The target is a DUF1877 domain-containing protein from Acinetobacter.

Target sequence: MDTLLLSIPPNALEMLILESISVDDVLNSEHIESHLLLGKNWKILQTLLQGSFKSGTSLLALSVQAEHHLAERQKQLTEVRYNTAVRVVEVQEALAKLDIDDFKKHMQTTCLKRLEQEHGIQTESIELQFAELSLVFAQLRNFYEHAAKHTYAVISVTSDNLVPTSLI

Starting minibinder sequence: SARALLDYGRDILAHLPPDAKEDKAELERVMREFVDSGGSPRTARRLMPVIIRLDAKVLRYRAAQ

Folding the sequences together gives this model.
Amino acid sequence: MDTLLLSIPPNALEMLILESISVDDVLNSEHIESHLLLGKNWKILQTLLQGSFKSGTSLLALSVQAEHHLAERQKQLTEVRYNTAVRVVEVQEALAKLDIDDFKKHMQTTCLKRLEQEHGIQTESIELQFAELSLVFAQLRNFYEHAAKHTYAVISVTSDNLVPTSLI
Amino acid sequence: SARALLDYGRDILAHLPPDAKEDKAELERVMREFVDSGGSPRTARRLMPVIIRLDAKVLRYRAAQ
């Protein structure tokens, strides 16, 4: 299971909502301005962003899985959600306020707690996982910075079979 | 879908400038018509242009801050 982020112009979001284009049309890159595949550790990143705030629905959490339901594909276990362009600006502002070094300390603490719970197994895997999370977090900030600058909407696609034709 | 369109309208309502009382009332009115019709295509065609126009206003307002 993975999560793909797509930036699209607001008019493509409008067409999706009015169902004049399909989710498959978007996934085949007719409308994609940029994309970010979060990778296998996307849930850890989401948990860290949610866990930075005790309220369940923070702006940071919306950076991974978007706010509003758009579509669901039960056969493929696919969930599609959207952030409006104005919400994208707010999400970018929240991401920009995070101290990168402080957030990396939170990632390290989370990885060390998991290592202690697993009795120190797979130390090399945890170091690689931390490096991958740090890279994806930097990519997430850049993705939202670019989307906010251009007033794009963002689509989040969570699926077990995430292979967009345009991204192969 | 009707839910996705209403969610978009609510997002815009939450972000309208504090002094945009007439815009707020217009958006609320067309959203109510959309709900009362059961999400008909006719009322969606009235609702979406209002959302588009006000989305642009909200984005301009934030850029001026």

All structures and binding outcomes described here are computed predictions, not measurements.

## Step 1: D7K

D7K ranks far lower than the starting design, which remains the reference. Asp7, in the binder's first helix, rests against His68 on a target strand. With lysine there, no reliable binding pose emerges. The substitution lengthens the side chain and reverses its charge, and either change could disturb the fit against the histidine.

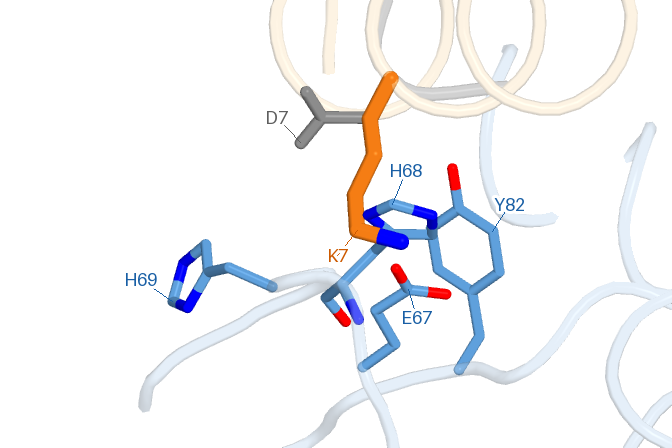
D7K is shown with the variant laid onto the earlier pose, the old side chain in gray, the new one in orange, and target Glu67, His68, His69 and Tyr82 in blue. Dashes in these pictures mark polar contacts in a single prediction; the description keeps to bonds found in a majority of the models.

## Step 2: P49A

P49A is expected to enhance affinity and becomes the new reference. Position 49 lies in the binder's third helix, and neither proline nor alanine makes a lasting contact with the target, so contacts do not explain the gain. Proline lacks the amide hydrogen used in helical hydrogen bonding, and alanine may steady the helix that presents binder Met48 and Ile52 to target Glu14.

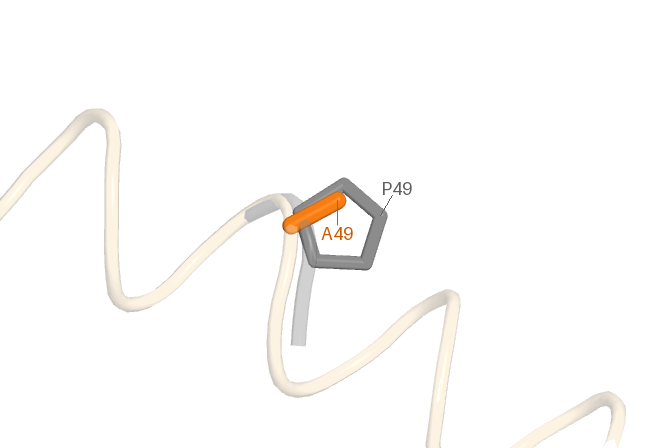
P49A is shown in close-up, with no target residue near enough to be drawn.

## Step 3: L59A

With L59A, the design is expected to be a much weaker binder, and the substitution is dropped. Leu59 reaches from the binder's third helix to target Ala85, Val86 and Thr151. The alanine variant has no dependable pose. A methyl group probably cannot cover this largely nonpolar patch as leucine does, which suggests that Leu59 is an anchor.

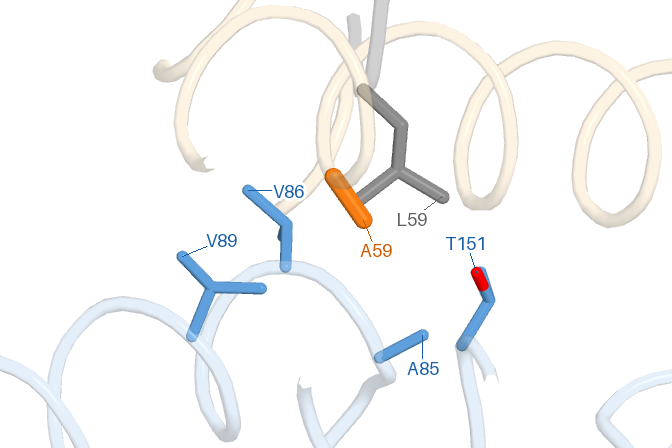
L59A is shown beside target Ala85, Val86, Val89 and Thr151.

## Step 4: A4N and D55T

Together, A4N and D55T rank far below the reference, and neither is kept. Binder Ala4 sits against target Ile17 and hydrogen-bonds through its backbone to target Tyr82, while binder Asp55 only grazes target Ala85 and Val86. The variant cannot be placed on the target with confidence. Asparagine may crowd the space that alanine occupies, and β-branched threonine is a poor helix former, but this step cannot separate their effects.

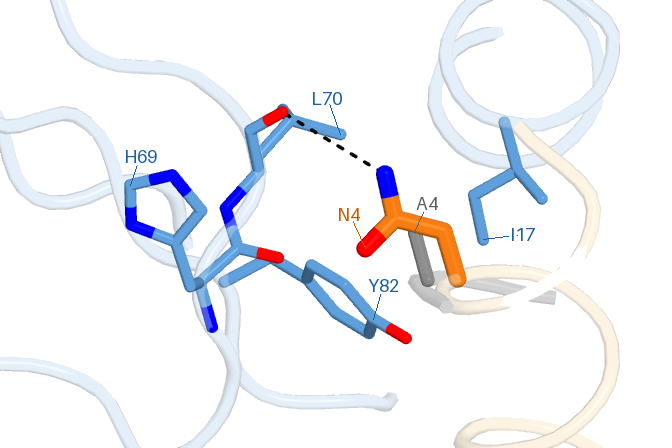
A4N is shown with target Ile17, His69, Leu70 and Tyr82.

## Step 5: H15Y

H15Y is expected to reduce affinity sharply, so the reference stands. His15, in the binder's first helix, lies against target Val86 and Glu90 and hydrogen-bonds to Glu90. Tyrosine still touches both, but reaches target Arg87 and hydrogen-bonds there instead. Binder Asp11 also gains packing against target His68. The added contacts do not compensate, which suggests that the bond to Glu90, or histidine's compact fit, is worth more.

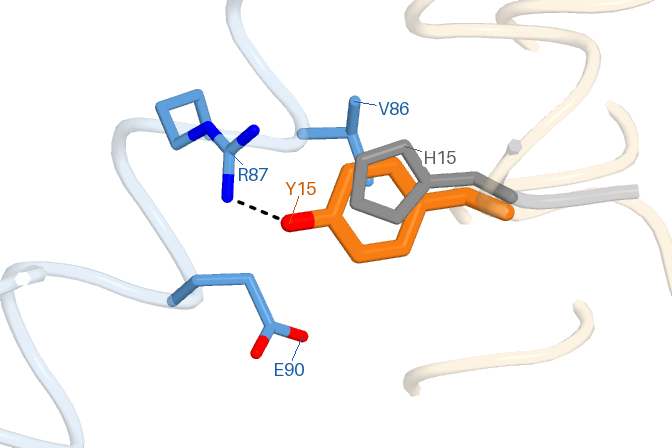
H15Y is shown next to target Val86, Arg87 and Glu90.

## Step 6: D7Q

D7Q ranks much lower than the reference and is set aside. The reference has binder Asp7 against target His68, whereas the glutamine variant, like the lysine one, finds no convincing pose. Glutamine is neutral, so an added positive charge cannot explain both results. Both replacements are longer than aspartate and lack its carboxylate, suggesting that short reach, negative charge or both matter here.

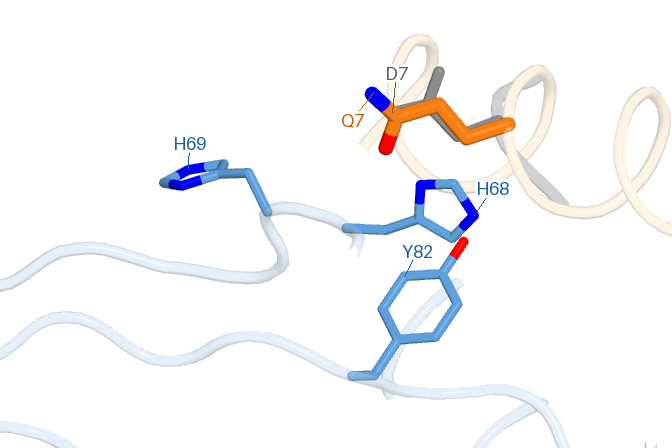
D7Q is shown near target His68, His69 and Tyr82.

## Step 7: H15W

The H15W variant is expected to be a far weaker binder and is not carried forward. Tryptophan keeps histidine's packing against target Val86 and Glu90 and extends to Arg87, but the hydrogen bond to Glu90 disappears. Nearby, binder Asp11 gains contact with target His68 and loses its hydrogen bond to target Thr84. As with tyrosine, a larger ring seems to add surface at the cost of well-placed polar interactions.

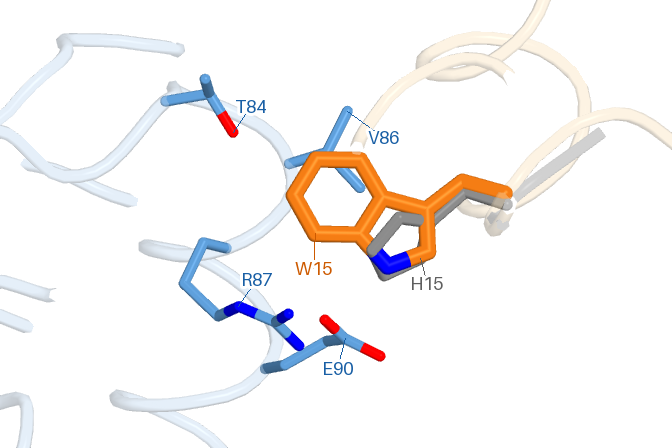
H15W is shown among target Thr84, Val86, Arg87 and Glu90.

## Step 8: A4G and D11K

Combining A4G with D11K is expected to reduce affinity greatly, and both are discarded. In the reference, binder Asp11 hydrogen-bonds to target His68 and Thr84, despite lying near the like charge of target Glu67. The variant adopts a different pose, in which Lys11 only brushes target Glu90 and Gly4 loses alanine's hold on target Ile17 and Tyr82.

Lysine might seem a good partner for Glu67, but it cannot accept hydrogen bonds as a carboxylate does. Glycine, meanwhile, removes a packing methyl group and tends to loosen helices. Either could cause the shift.

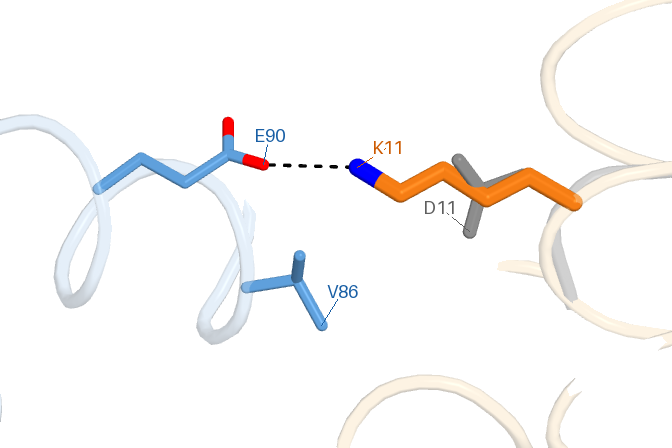
D11K is shown with the old binder laid onto the new pose, alongside target Val86 and Glu90.

## Step 9: L5I

L5I ranks lower, leaving the reference unchanged. Leucine and isoleucine at this first-helix position both contact target Ile17. The differences appear at binder Asp11, which loses its hydrogen bond to target His68 and gains a salt bridge with target Arg87. Branching closer to the backbone may alter how the helix sits, though the contacts give no firm explanation.

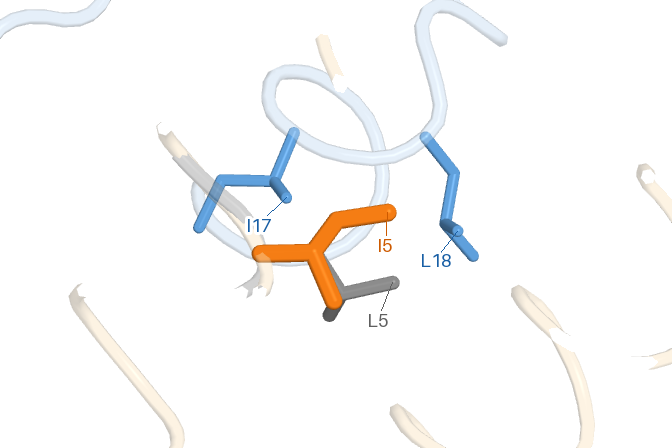
L5I is shown beside target Ile17 and Leu18.

## Step 10: H15D

A large loss of affinity is expected from H15D, which is not retained. Aspartate gives up histidine's packing and hydrogen bond and puts a negative charge close to target Glu90. Elsewhere, binder Asp11 lets go of target Thr84, and binder Tyr8 loses target Leu13. Repulsion probably contributes, but what all three replacements of His15 share is the missing hydrogen bond to Glu90.

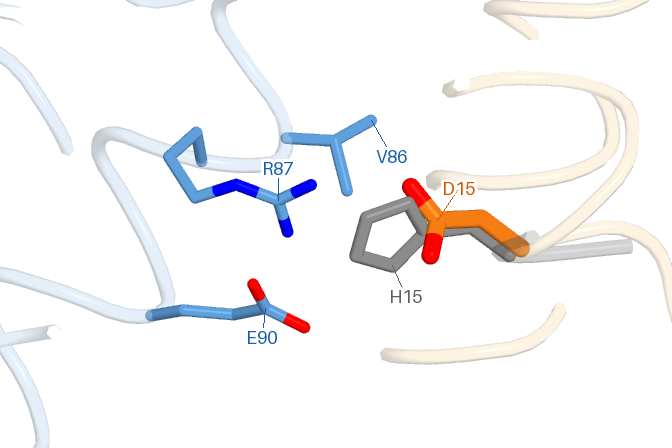
H15D is shown with target Val86, Arg87 and Glu90.

## Step 11: D11L

D11L places the design far lower in the ranking, and the reference holds. Leucine removes the like-charge pairing with target Glu67, but its side chain cannot reproduce the hydrogen bonds from binder Asp11 to target His68 and Thr84. No trustworthy pose is predicted. Those polar interactions appear to outweigh any repulsion from Glu67.

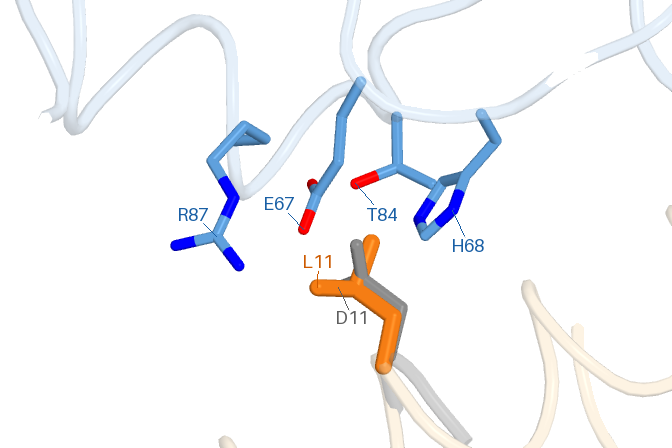
D11L is shown with the variant laid onto the earlier pose, near target Glu67, His68, Thr84 and Arg87.

## Step 12: Y8L

Y8L is expected to make a much weaker binder and is left behind. Tyr8, in the binder's first helix, nestles against target Leu13, Ile17 and Thr84 and shares a backbone-mediated hydrogen bond with target Tyr82. With leucine, the binder has no well-defined placement. Hydrophobicity alone seems insufficient, and the site probably needs the reach and flat ring of tyrosine, perhaps also its hydroxyl.

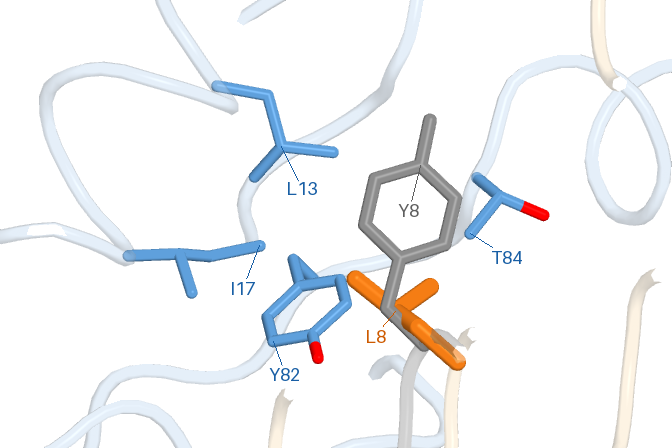
Y8L is shown among target Leu13, Ile17, Tyr82 and Thr84.

## Step 13: D11E and I52L

D11E with I52L ranks higher, and the pair enters the reference. Binder Glu11 preserves the hydrogen bonds to target His68 and Thr84, remains near Glu67, and now also rests against Arg87. In the third helix, Leu52 contacts target Glu14 just as isoleucine does. Binder Tyr8 gains packing on target Tyr82, while binder Met48 loses contact with target Ile17.

Glutamate keeps the carboxylate that lysine and leucine lack and extends it toward a positive residue. Both new residues also favor helices more than those they replace. The gain cannot be assigned to either alone.

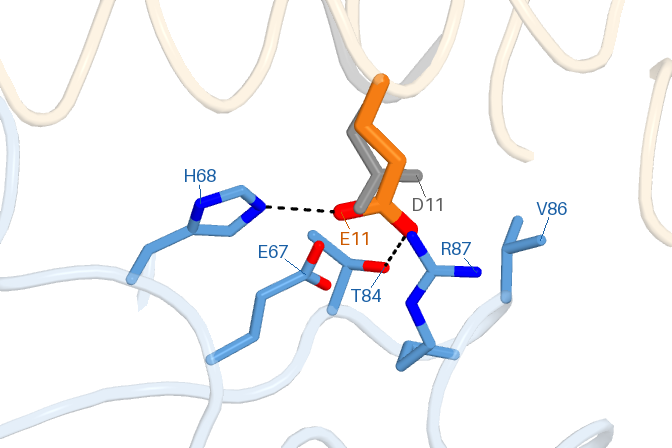
D11E is shown with target Glu67, His68, Thr84, Val86 and Arg87.

## Step 14: V58T

V58T is expected to reduce affinity substantially, so valine stays. Val58, in the binder's third helix, packs against target Val86, a contact that threonine hardly makes. Binder Tyr8 also loses target Leu13, although binder Met48 regains target Ile17. Threonine is similar to valine in shape but swaps a methyl group for a hydroxyl, so the loss suggests that this contact needs to be nonpolar.

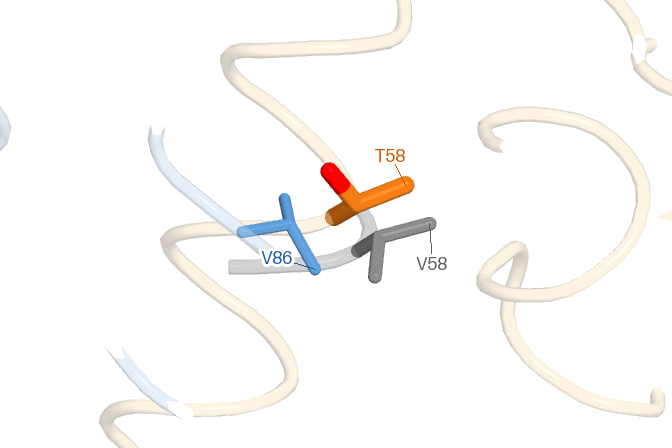
V58T is shown next to target Val86.

## Step 15: D55Q

D55Q gives what is expected to be a stronger binder and becomes the reference. Binder Asp55 only skims target Ala85 and Val86, whereas glutamine settles against Val86. Its extra methylene and neutral amide plausibly suit this nonpolar surface better than a short, charged side chain. The earlier threonine at this position came with A4N, so it offers no clean comparison.

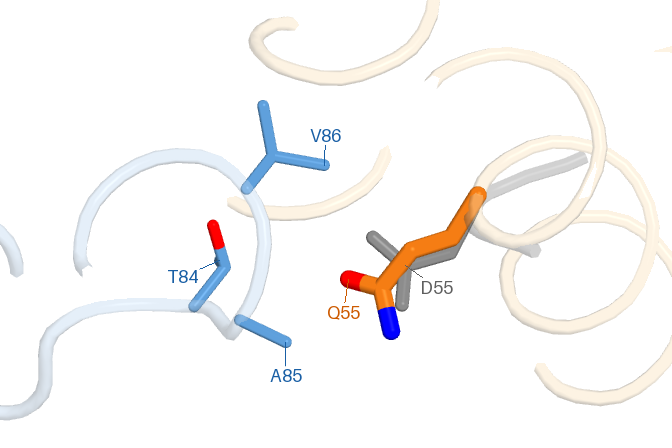
D55Q is shown beside target Thr84, Ala85 and Val86.

## Step 16: S1W and Q55F

S1W and Q55F together rank far lower, and neither is adopted. Ser1, at the binder's N-terminus, makes a backbone-to-backbone hydrogen bond with target Ile17 and another backbone-mediated bond with target Glu19. Binder Gln55 lies against target Val86. With both replaced, no credible pose remains. Either aromatic side chain could be too bulky for its site, and the result does not show which is responsible.

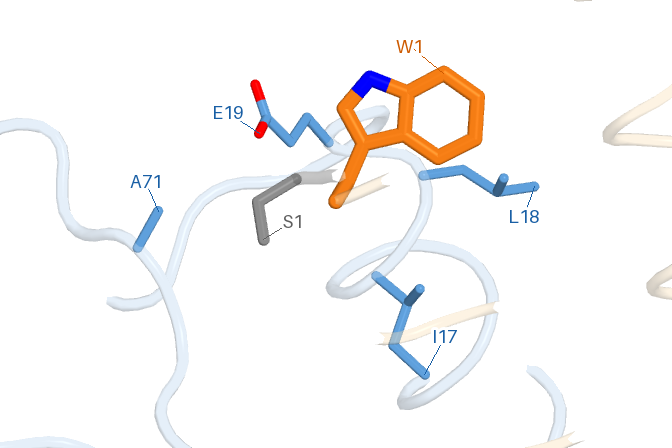
S1W is shown near target Ile17, Leu18, Glu19 and Ala71.

## The resulting design

The best design carries D11E, P49A, I52L and D55Q. It ranks far higher than the start and has a confidently predicted interface, in which binder Glu11 also forms a salt bridge with target Arg87.

Final sequence: SARALLDYGREILAHLPPDAKEDKAELERVMREFVDSGGSPRTARRLMAVILRLQAKVLRYRAAQ

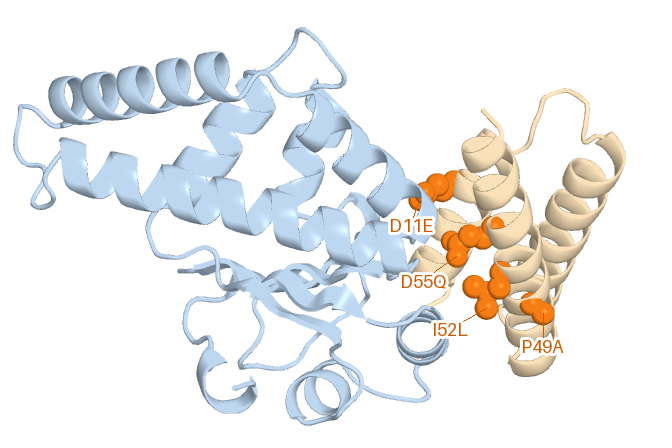
The whole final complex is shown with the target in pale blue, the binder in pale orange, and the side chains that differ from the start as orange spheres.

## What the predictions favor

In the binder's first helix, the predictions favor Tyr8 against target Leu13, Ile17, Tyr82 and Thr84, with leucine preferred to isoleucine at position 5. They favor specific polar partners along the same helix: Asp7 at target His68, a carboxylate at position 11 for target His68, Thr84 and Arg87, and His15 for target Glu90. Ser1 and Ala4 are sensible to keep, although neither is varied alone.

In the third helix, the predictions favor covering target Val86 with nonpolar Val58 and Leu59 and neutral Gln55, and they prefer alanine to proline at position 49. Binder Met48 and Leu52 rest on target Glu14, and binder Arg62 forms salt bridges with target Glu90 and Glu93, though the individual value of these contacts is untested.

The changes to avoid, by these predictions, are longer non-acidic residues at binder position 7, leucine at 8 or 11, larger rings or a negative charge at 15, a polar group at 58, and a shortened side chain at 59. Extra contacts appear to be a poor trade when they cost the hydrogen bonds to target His68, Thr84 or Glu90.